# Mutating a minibinder against Concanavalin-Br

The target is Concanavalin-Br: ADTIVAVELDTYPNTDIGDPSYPHIGIDIKSVRSKKTAKWNMQNGKVGTAHIIYNSVGKRLSAVVSYPNGDSATVSYDVDLDNVLPEWVRVGLSASTGLYKETNTILSWSFTSKLKSNSTHETNALHFMFNQFSKDQKDLILQGDATTGTEGNLRLTRVSSNGSPQGSSVGRALFYAPVHIWESSAVVASFEATFTFLIKSPDSHPADGIAFFISNIDSSIPSGSTGRLLGLFPDAN

The starting minibinder is: MTKEQFDEEYNREILQKHLKEKNYKLTYDEDTKTVTLYKDGKIVDTKEFDDSKPYIITIDDDGNVVFQSFPKILQ

Every structure here, and every verdict on whether binding rises, falls or holds, is computed rather than measured.

## I14N

The binder's I14, in its second helix, rests against the target's K59. What happens to binding if we go with I14N? Very little, according to the prediction, so the starting design remains the running best.

The binder shifts, and N14 lies against the target's D78, while the binder's R12 trades its salt bridge to D78 for a hydrogen bond to the backbone of the target's S76. The gains and losses may simply cancel.

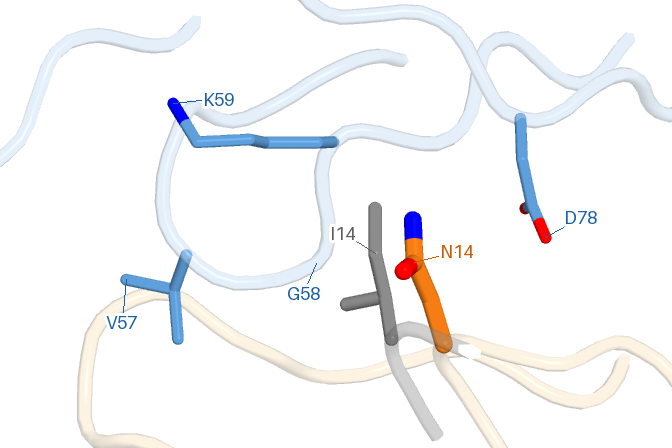
I14N, with the old side chain in gray, the new one in orange, and target residues V57, G58, K59 and D78 in blue. These views use one predicted model apiece and draw its polar contacts as dashes; the text goes by what most predictions agree on, which may be fewer bonds.

## I56Q

In the binder's fourth strand, I56 only grazes the target's I53, S62, T74 and S76. Is I56Q better, worse or the same as the running best? It is predicted to be about the same, and is not kept.

Glutamine's amide makes a hydrogen bond to the target's S76, but the binder's E8 loses its salt bridge with the target's K36, which may offset any benefit.

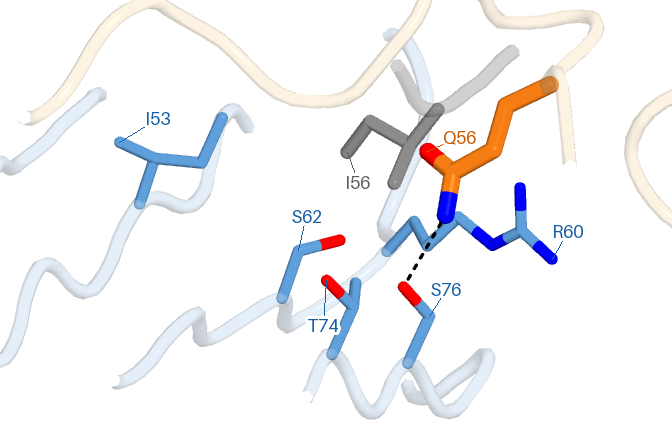
I56Q beside target residues I53, R60, S62, T74 and S76.

## L74K

L74 sits in the loop that forms the binder's tail, with no lasting target contact. Where does L74K land relative to the running best? On par in predicted binding, so leucine stays.

The lysine finds no steady partner either. A side chain that stays clear of the target probably has little to gain or lose from a charge.

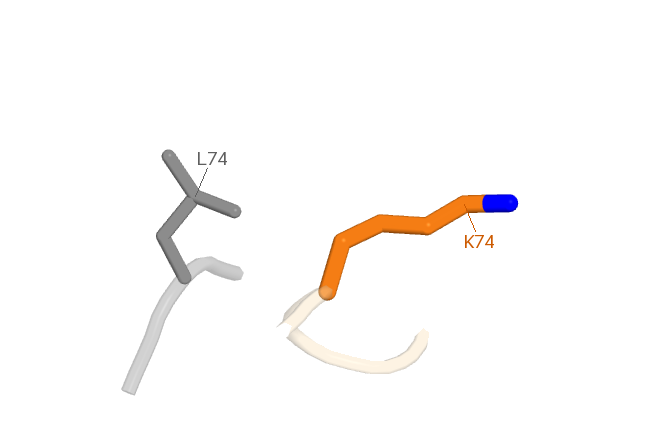
L74K, with the old binder laid onto the new pose and no target residue near enough to draw.

## K72V

Also in the binder's tail, K72 brushes the target's P68. Is K72V a favorable mutation? Yes, predicted binding improves, and this design becomes the running best.

The valine makes only light contact with the target's S66, Y67 and P68. Elsewhere, the binder's P54 settles onto the target's V64, and its I56 onto the target's I53 and T74. Replacing a long, charged side chain with a compact, nonpolar one may let this whole stretch sit more snugly.

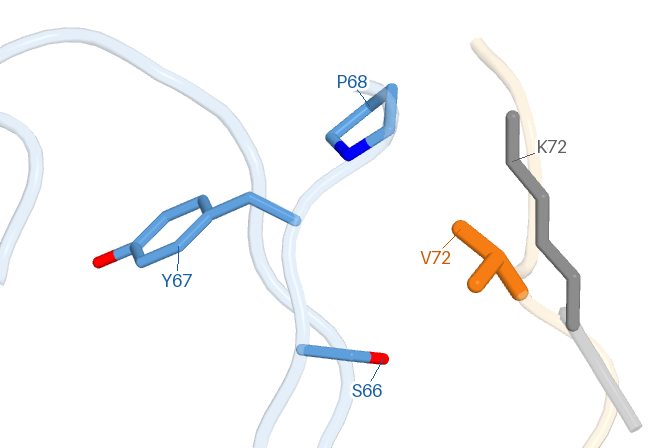
K72V next to target residues S66, Y67 and P68.

## L74E

With V72 in place, the binder's L74 now leans on the target's P68. What does L74E do to binding? Predicted binding gets weaker, and the mutation is dropped.

Glutamate still reaches P68, but the binder's I56 comes off the target's I53 and T74, and its P71 loses a backbone hydrogen bond to the target's H51. Now that position 74 meets a nonpolar proline ring, a charge there is probably harder to accommodate.

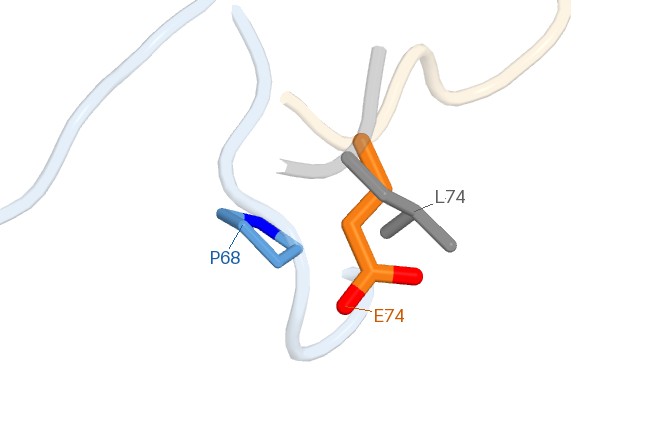
L74E with the target's P68.

## D60L

D60, in the binder's fourth strand, has only glancing contact with the target's N55 and V57. Does D60L come out better, worse or the same? Far worse in the prediction, so aspartate stays.

The binder can no longer be placed on the target with confidence, and the old contacts do not explain why. One possibility is that aspartate helps shape the end of the strand, positioning its neighbors I59 and D61.

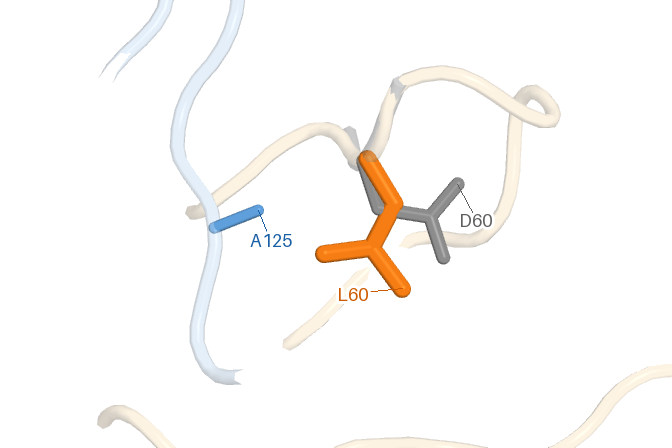
D60L, with the old binder laid onto the new pose and the target's A125 drawn.

## L74Y

Back in the binder's tail, L74 lies against the target's P68. Where does the aromatic L74Y variant land relative to the running best? Below it in predicted binding, and it is set aside.

Tyrosine keeps the P68 contact, but hydrogen bonds from the binder's I57 backbone to the target's R60, and from its D61 to the target's N55, disappear. The larger ring may be accommodated at the expense of the fit farther along.

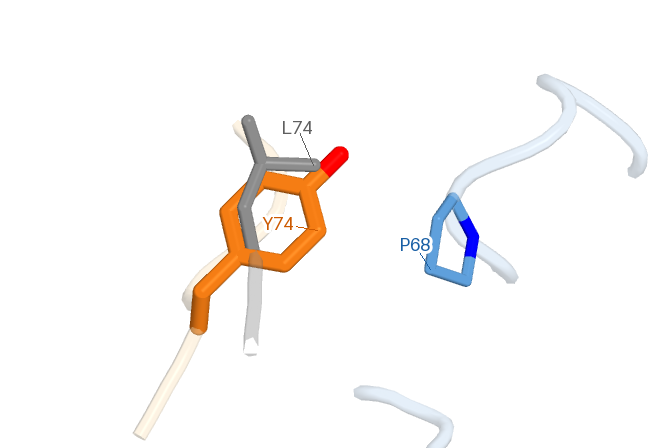
L74Y with the target's P68.

## D61E

The binder's loop residue D61 hydrogen-bonds to the target's N55 and S190, forms a salt bridge with K116 and touches V188. Is lengthening it with D61E favorable? The prediction is neutral, so D61 is retained.

The pose shifts, but glutamate keeps the bond to S190 and lies against N55 and V188. A longer carboxylate seems able to do enough of the same job.

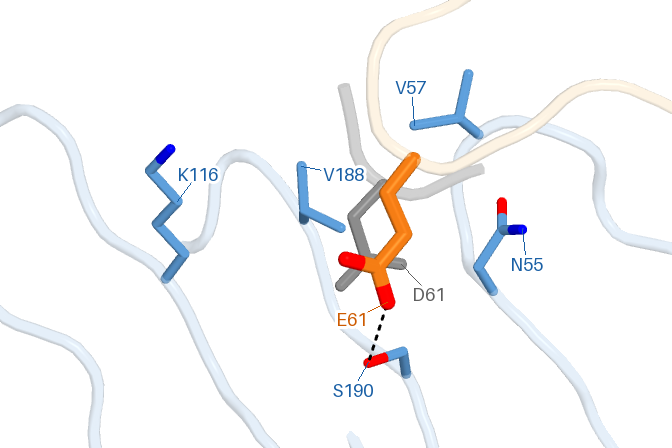
D61E among target residues N55, V57, K116, V188 and S190.

## F70L

At the base of the binder's tail, F70 covers the target's H51, I53 and V64. What happens if we go with F70L? Binding is predicted to weaken, so phenylalanine stays.

Leucine reaches only V64. The binder shifts, and its P54 leaves the target's V64 and S72. A broad, flat ring probably spans this patch of strands in a way that a smaller hydrophobic side chain cannot.

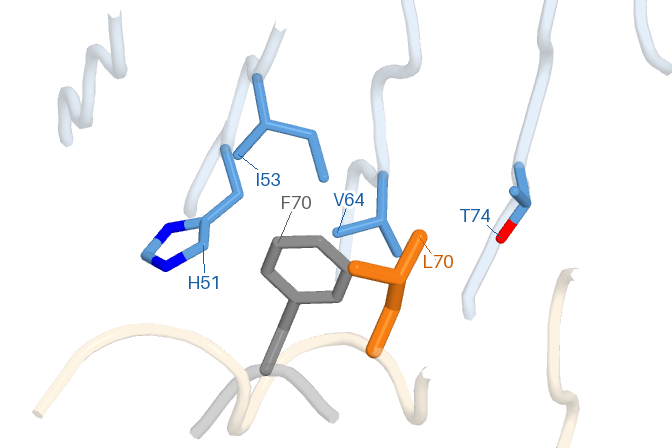
F70L over target residues H51, I53, V64 and T74.

## D61I

D61I replaces the binder carboxylate that engages the target's N55, S190 and K116 with a branched hydrocarbon. Is it better, worse or the same as the running best? Worse, by prediction, and it is not kept.

Isoleucine touches the target's N55 and V188 in a shifted pose, but its side chain can form neither hydrogen bonds nor a salt bridge. Since glutamate is tolerated, the missing polar group is the likely cause.

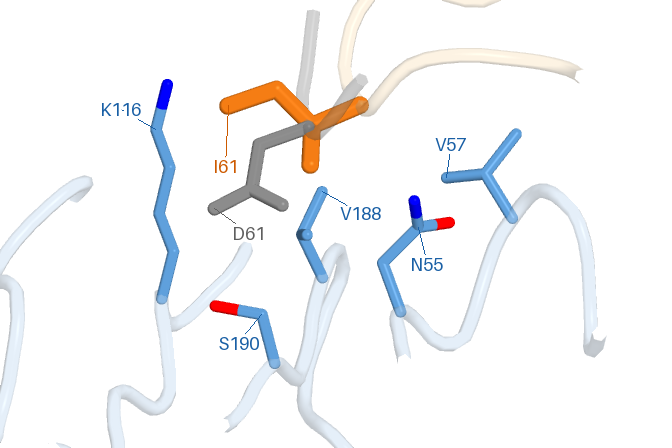
D61I among target residues N55, V57, K116, V188 and S190.

## I14N with K72V in place

In the running best, the binder's I14 rests on the target's G58 and K59. Where does I14N land on this background? Above the running best in predicted binding, so N14 is carried forward with V72.

Asparagine only skims G58. The binder's E9 takes over from E8 in pairing with the target's K36, and its I56 moves from the target's I53 to V64. These exchanges do not clearly explain the gain. The same mutation is neutral in the starting design, so its effect appears to depend on the rest of the sequence.

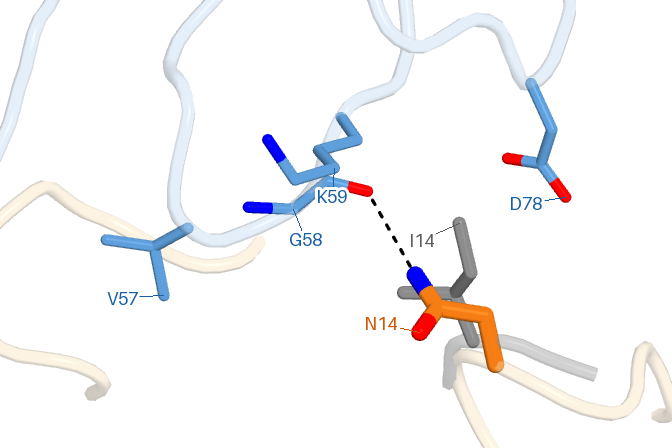
I14N near target residues V57, G58, K59 and D78.

## T58N

T58, in the binder's fourth strand, just reaches the target's I53. Would T58N be a favorable mutation? No, it is predicted to be unfavorable, and threonine stays.

Asparagine makes only faint contact with the target's I53, R60 and S62, and the binder's D51 loses a backbone hydrogen bond to the target's S72. Threonine's branched side chain generally suits strands better than asparagine's, so the cost may lie in the binder's own shape.

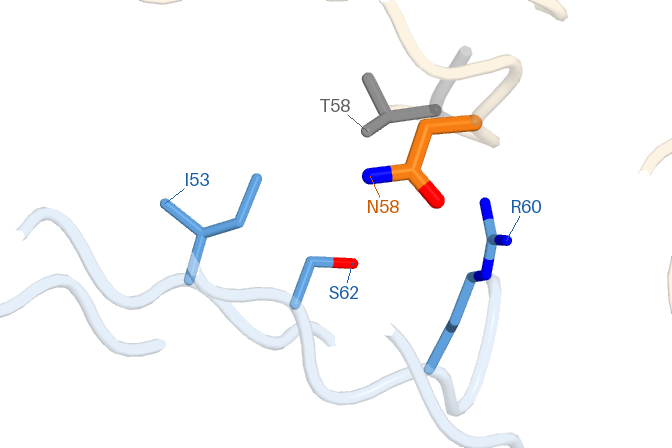
T58N beside target residues I53, R60 and S62.

## P71Q

In the binder's tail, P71 lies against the target's H51 and makes a backbone hydrogen bond to it. What happens to binding with P71Q? It is predicted to improve, and Q71 joins N14 and V72 in the running best.

Glutamine keeps the backbone bond and gives up the close fit against H51, so no new contact accounts for the gain. Removing proline's rigid ring may let the tail take a more comfortable path across the target.

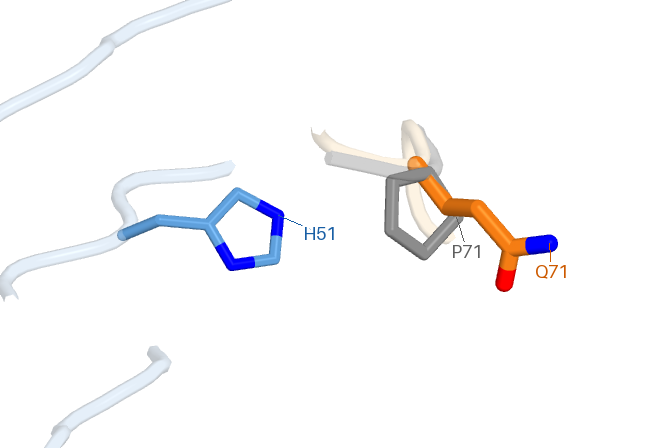
P71Q with the target's H51.

## I59L

I59, in the binder's fourth strand, nestles against the target's V57 and G58 and makes a backbone hydrogen bond to N55. Is I59L better, worse or the same? The prediction is far worse, so isoleucine stays.

No reliable bound arrangement emerges. Leucine has the same atoms as isoleucine but branches farther from the backbone, which suggests that exact shape matters here, either for the fit or for keeping the strand extended.

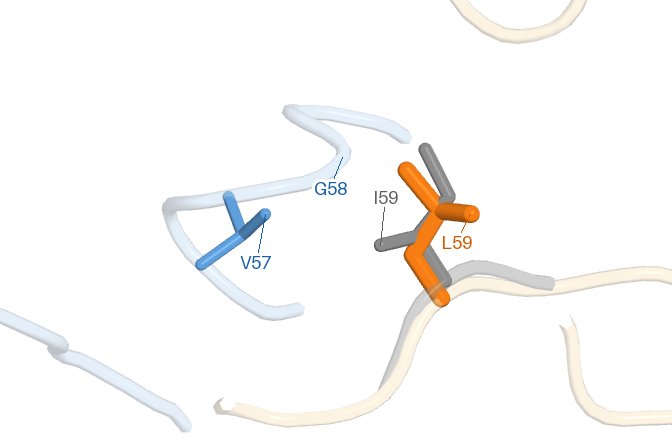
I59L with target residues V57 and G58.

## V72F

The binder's V72 now sits against the target's Y67 and P68. Where does the bulkier V72F land relative to the running best? Below it in the prediction, and valine is retained.

Phenylalanine keeps both contacts and adds the target's V47, G48 and T49. However, the binder's I73 comes off the target's T49 and T196, and its Q75 off V47. The ring seems to take up surface that its neighbors already use.

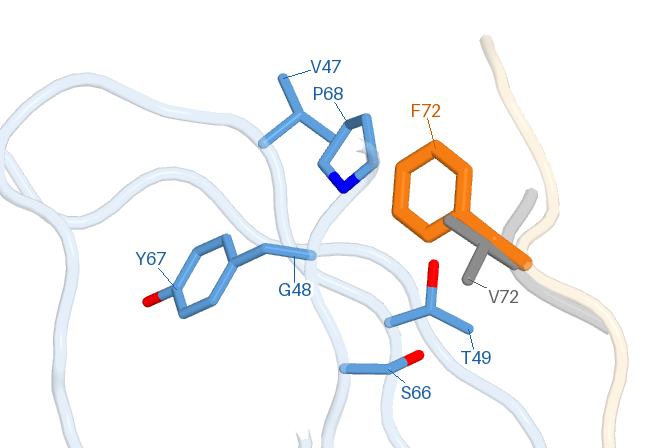
V72F among target residues V47, G48, T49, S66, Y67 and P68.

## R12N

The binder's loop residue R12 forms a salt bridge with the target's D78 and lies along the target's R60, despite their shared positive charge. Is R12N favorable? No, predicted binding falls, and arginine stays.

Asparagine hardly reaches either partner, and the binder's P54 loses its hold on the target's V64 and S72. Arginine's reach and salt bridge probably outweigh the repulsion it brings.

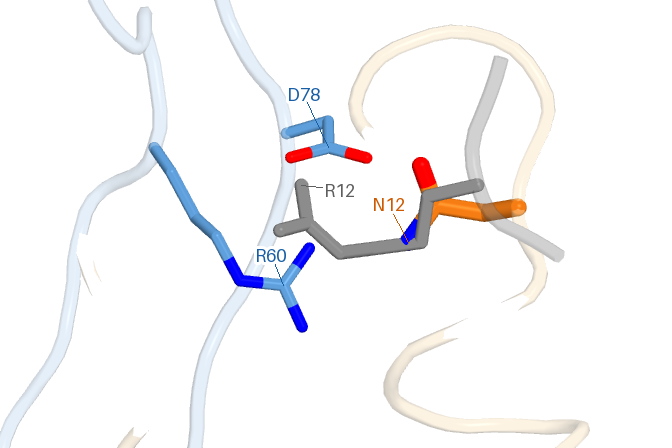
R12N with target residues R60 and D78.

## D61W

In the running best, the binder's D61 hydrogen-bonds to the target's N55 and S190 and touches V188. What happens if we go with D61W? Predicted binding gets much weaker, and the mutation is discarded.

Tryptophan spreads over the target's K114, K116, T123 and V188, but both hydrogen bonds are gone. As with isoleucine, nonpolar contact seems a poor substitute for them, and the extra bulk may add to the cost.

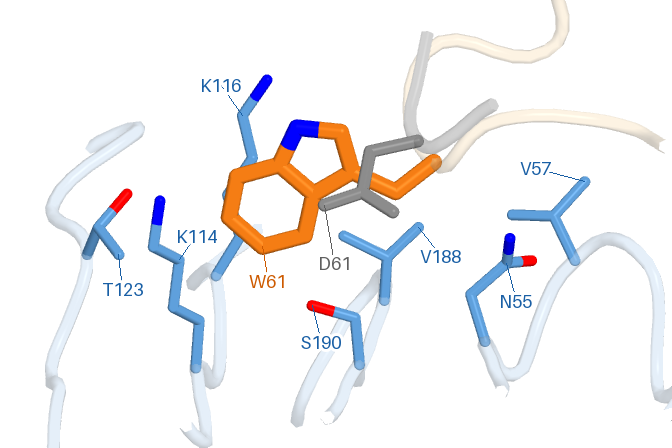
D61W among target residues including N55, K114, K116, T123, V188 and S190.

## D62S

Next along the binder's loop, D62 makes marginal contact with the target's K116. Is D62S better, worse or the same as the running best? Probably worse, though the prediction leaves some doubt, and it is not kept.

Serine has no lasting target contact, and the neighboring D61 loses its hydrogen bond to the target's S190. The aspartate may help position the loop through a loose attraction to K116.

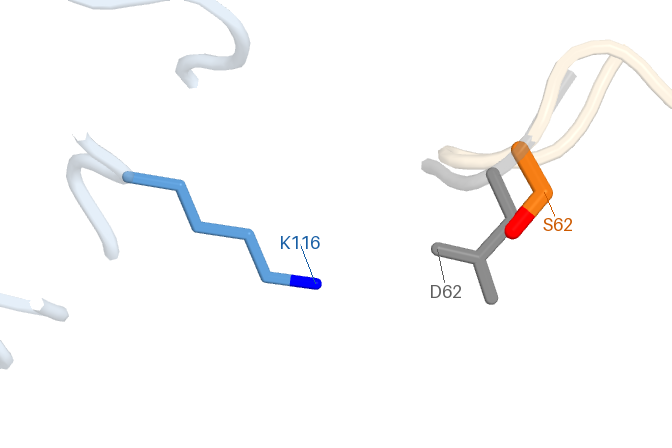
D62S with the target's K116.

## R12D

The binder's R12 pairs with the target's negative D78 while lying beside its positive R60. Where does reversing the charge with R12D land? Below the running best in predicted binding, so arginine is kept.

Aspartate gains a salt bridge with R60 but now faces a like charge at D78. The binder's I59 also loses contact with the target's V57. Together with R12N, this suggests that a long side chain pairing with D78 suits the site better than a short one.

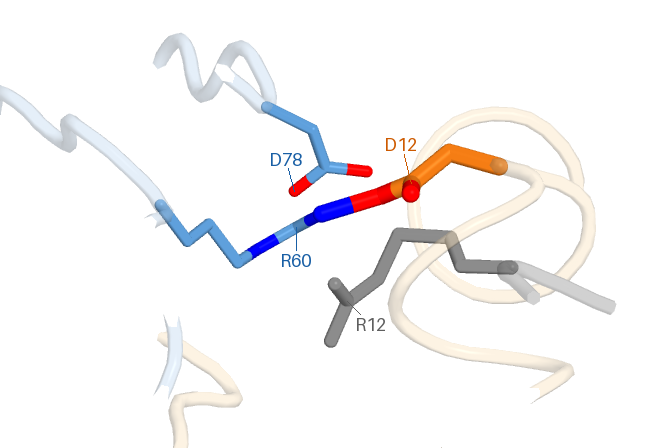
R12D with target residues R60 and D78.

## The best design

The best design overall carries I14N, P71Q and K72V. Its predicted binding is far better than that of the starting design, and its interface is modelled with moderate confidence.

Its sequence is: MTKEQFDEEYNRENLQKHLKEKNYKLTYDEDTKTVTLYKDGKIVDTKEFDDSKPYIITIDDDGNVVFQSFQVILQ

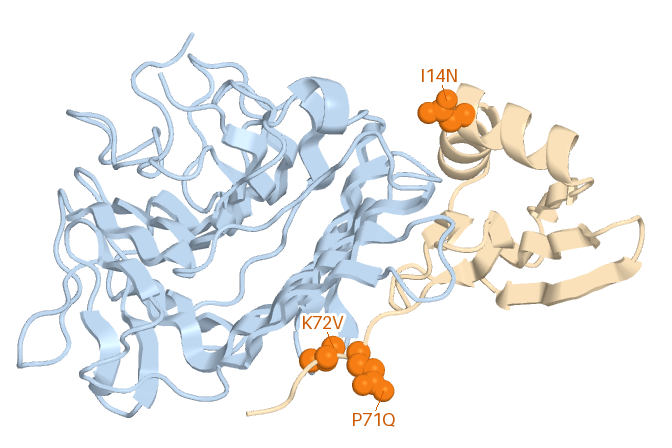
The whole final complex, with the target in pale blue, the binder in pale orange and the side chains that differ from the start as orange spheres.

## What this target wants from a binder

The predictions favor a binder strand and tail laid across the target's strands and adjoining loops. At one end, the binder's I59 fits against the target's V57 and G58, while D61 hydrogen-bonds to the target's N55 and S190. The preference is for isoleucine at 59, a carboxylate at 61, aspartate at 60 and probably 62, and threonine at 58. The largest predicted losses, from I59L, D60L and D61W, all fall in this short stretch.

In the binder's tail, the predictions favor an aromatic ring at 70 to cover the target's H51, I53 and V64, and glutamine over proline at 71. Near the target's P68 they favor modest nonpolar side chains, valine at 72 and leucine at 74, leaving room for the binder's I73 on the target's T49 and T196. Charges and large rings fare worse where they meet P68.

Elsewhere on the binder, the predictions favor a long, positive arginine at 12 to pair with the target's D78 and, with V72 present, asparagine at 14. They argue against shortening position 12, and against adding bulk just to touch more of the target when that costs a hydrogen bond or displaces a neighbor.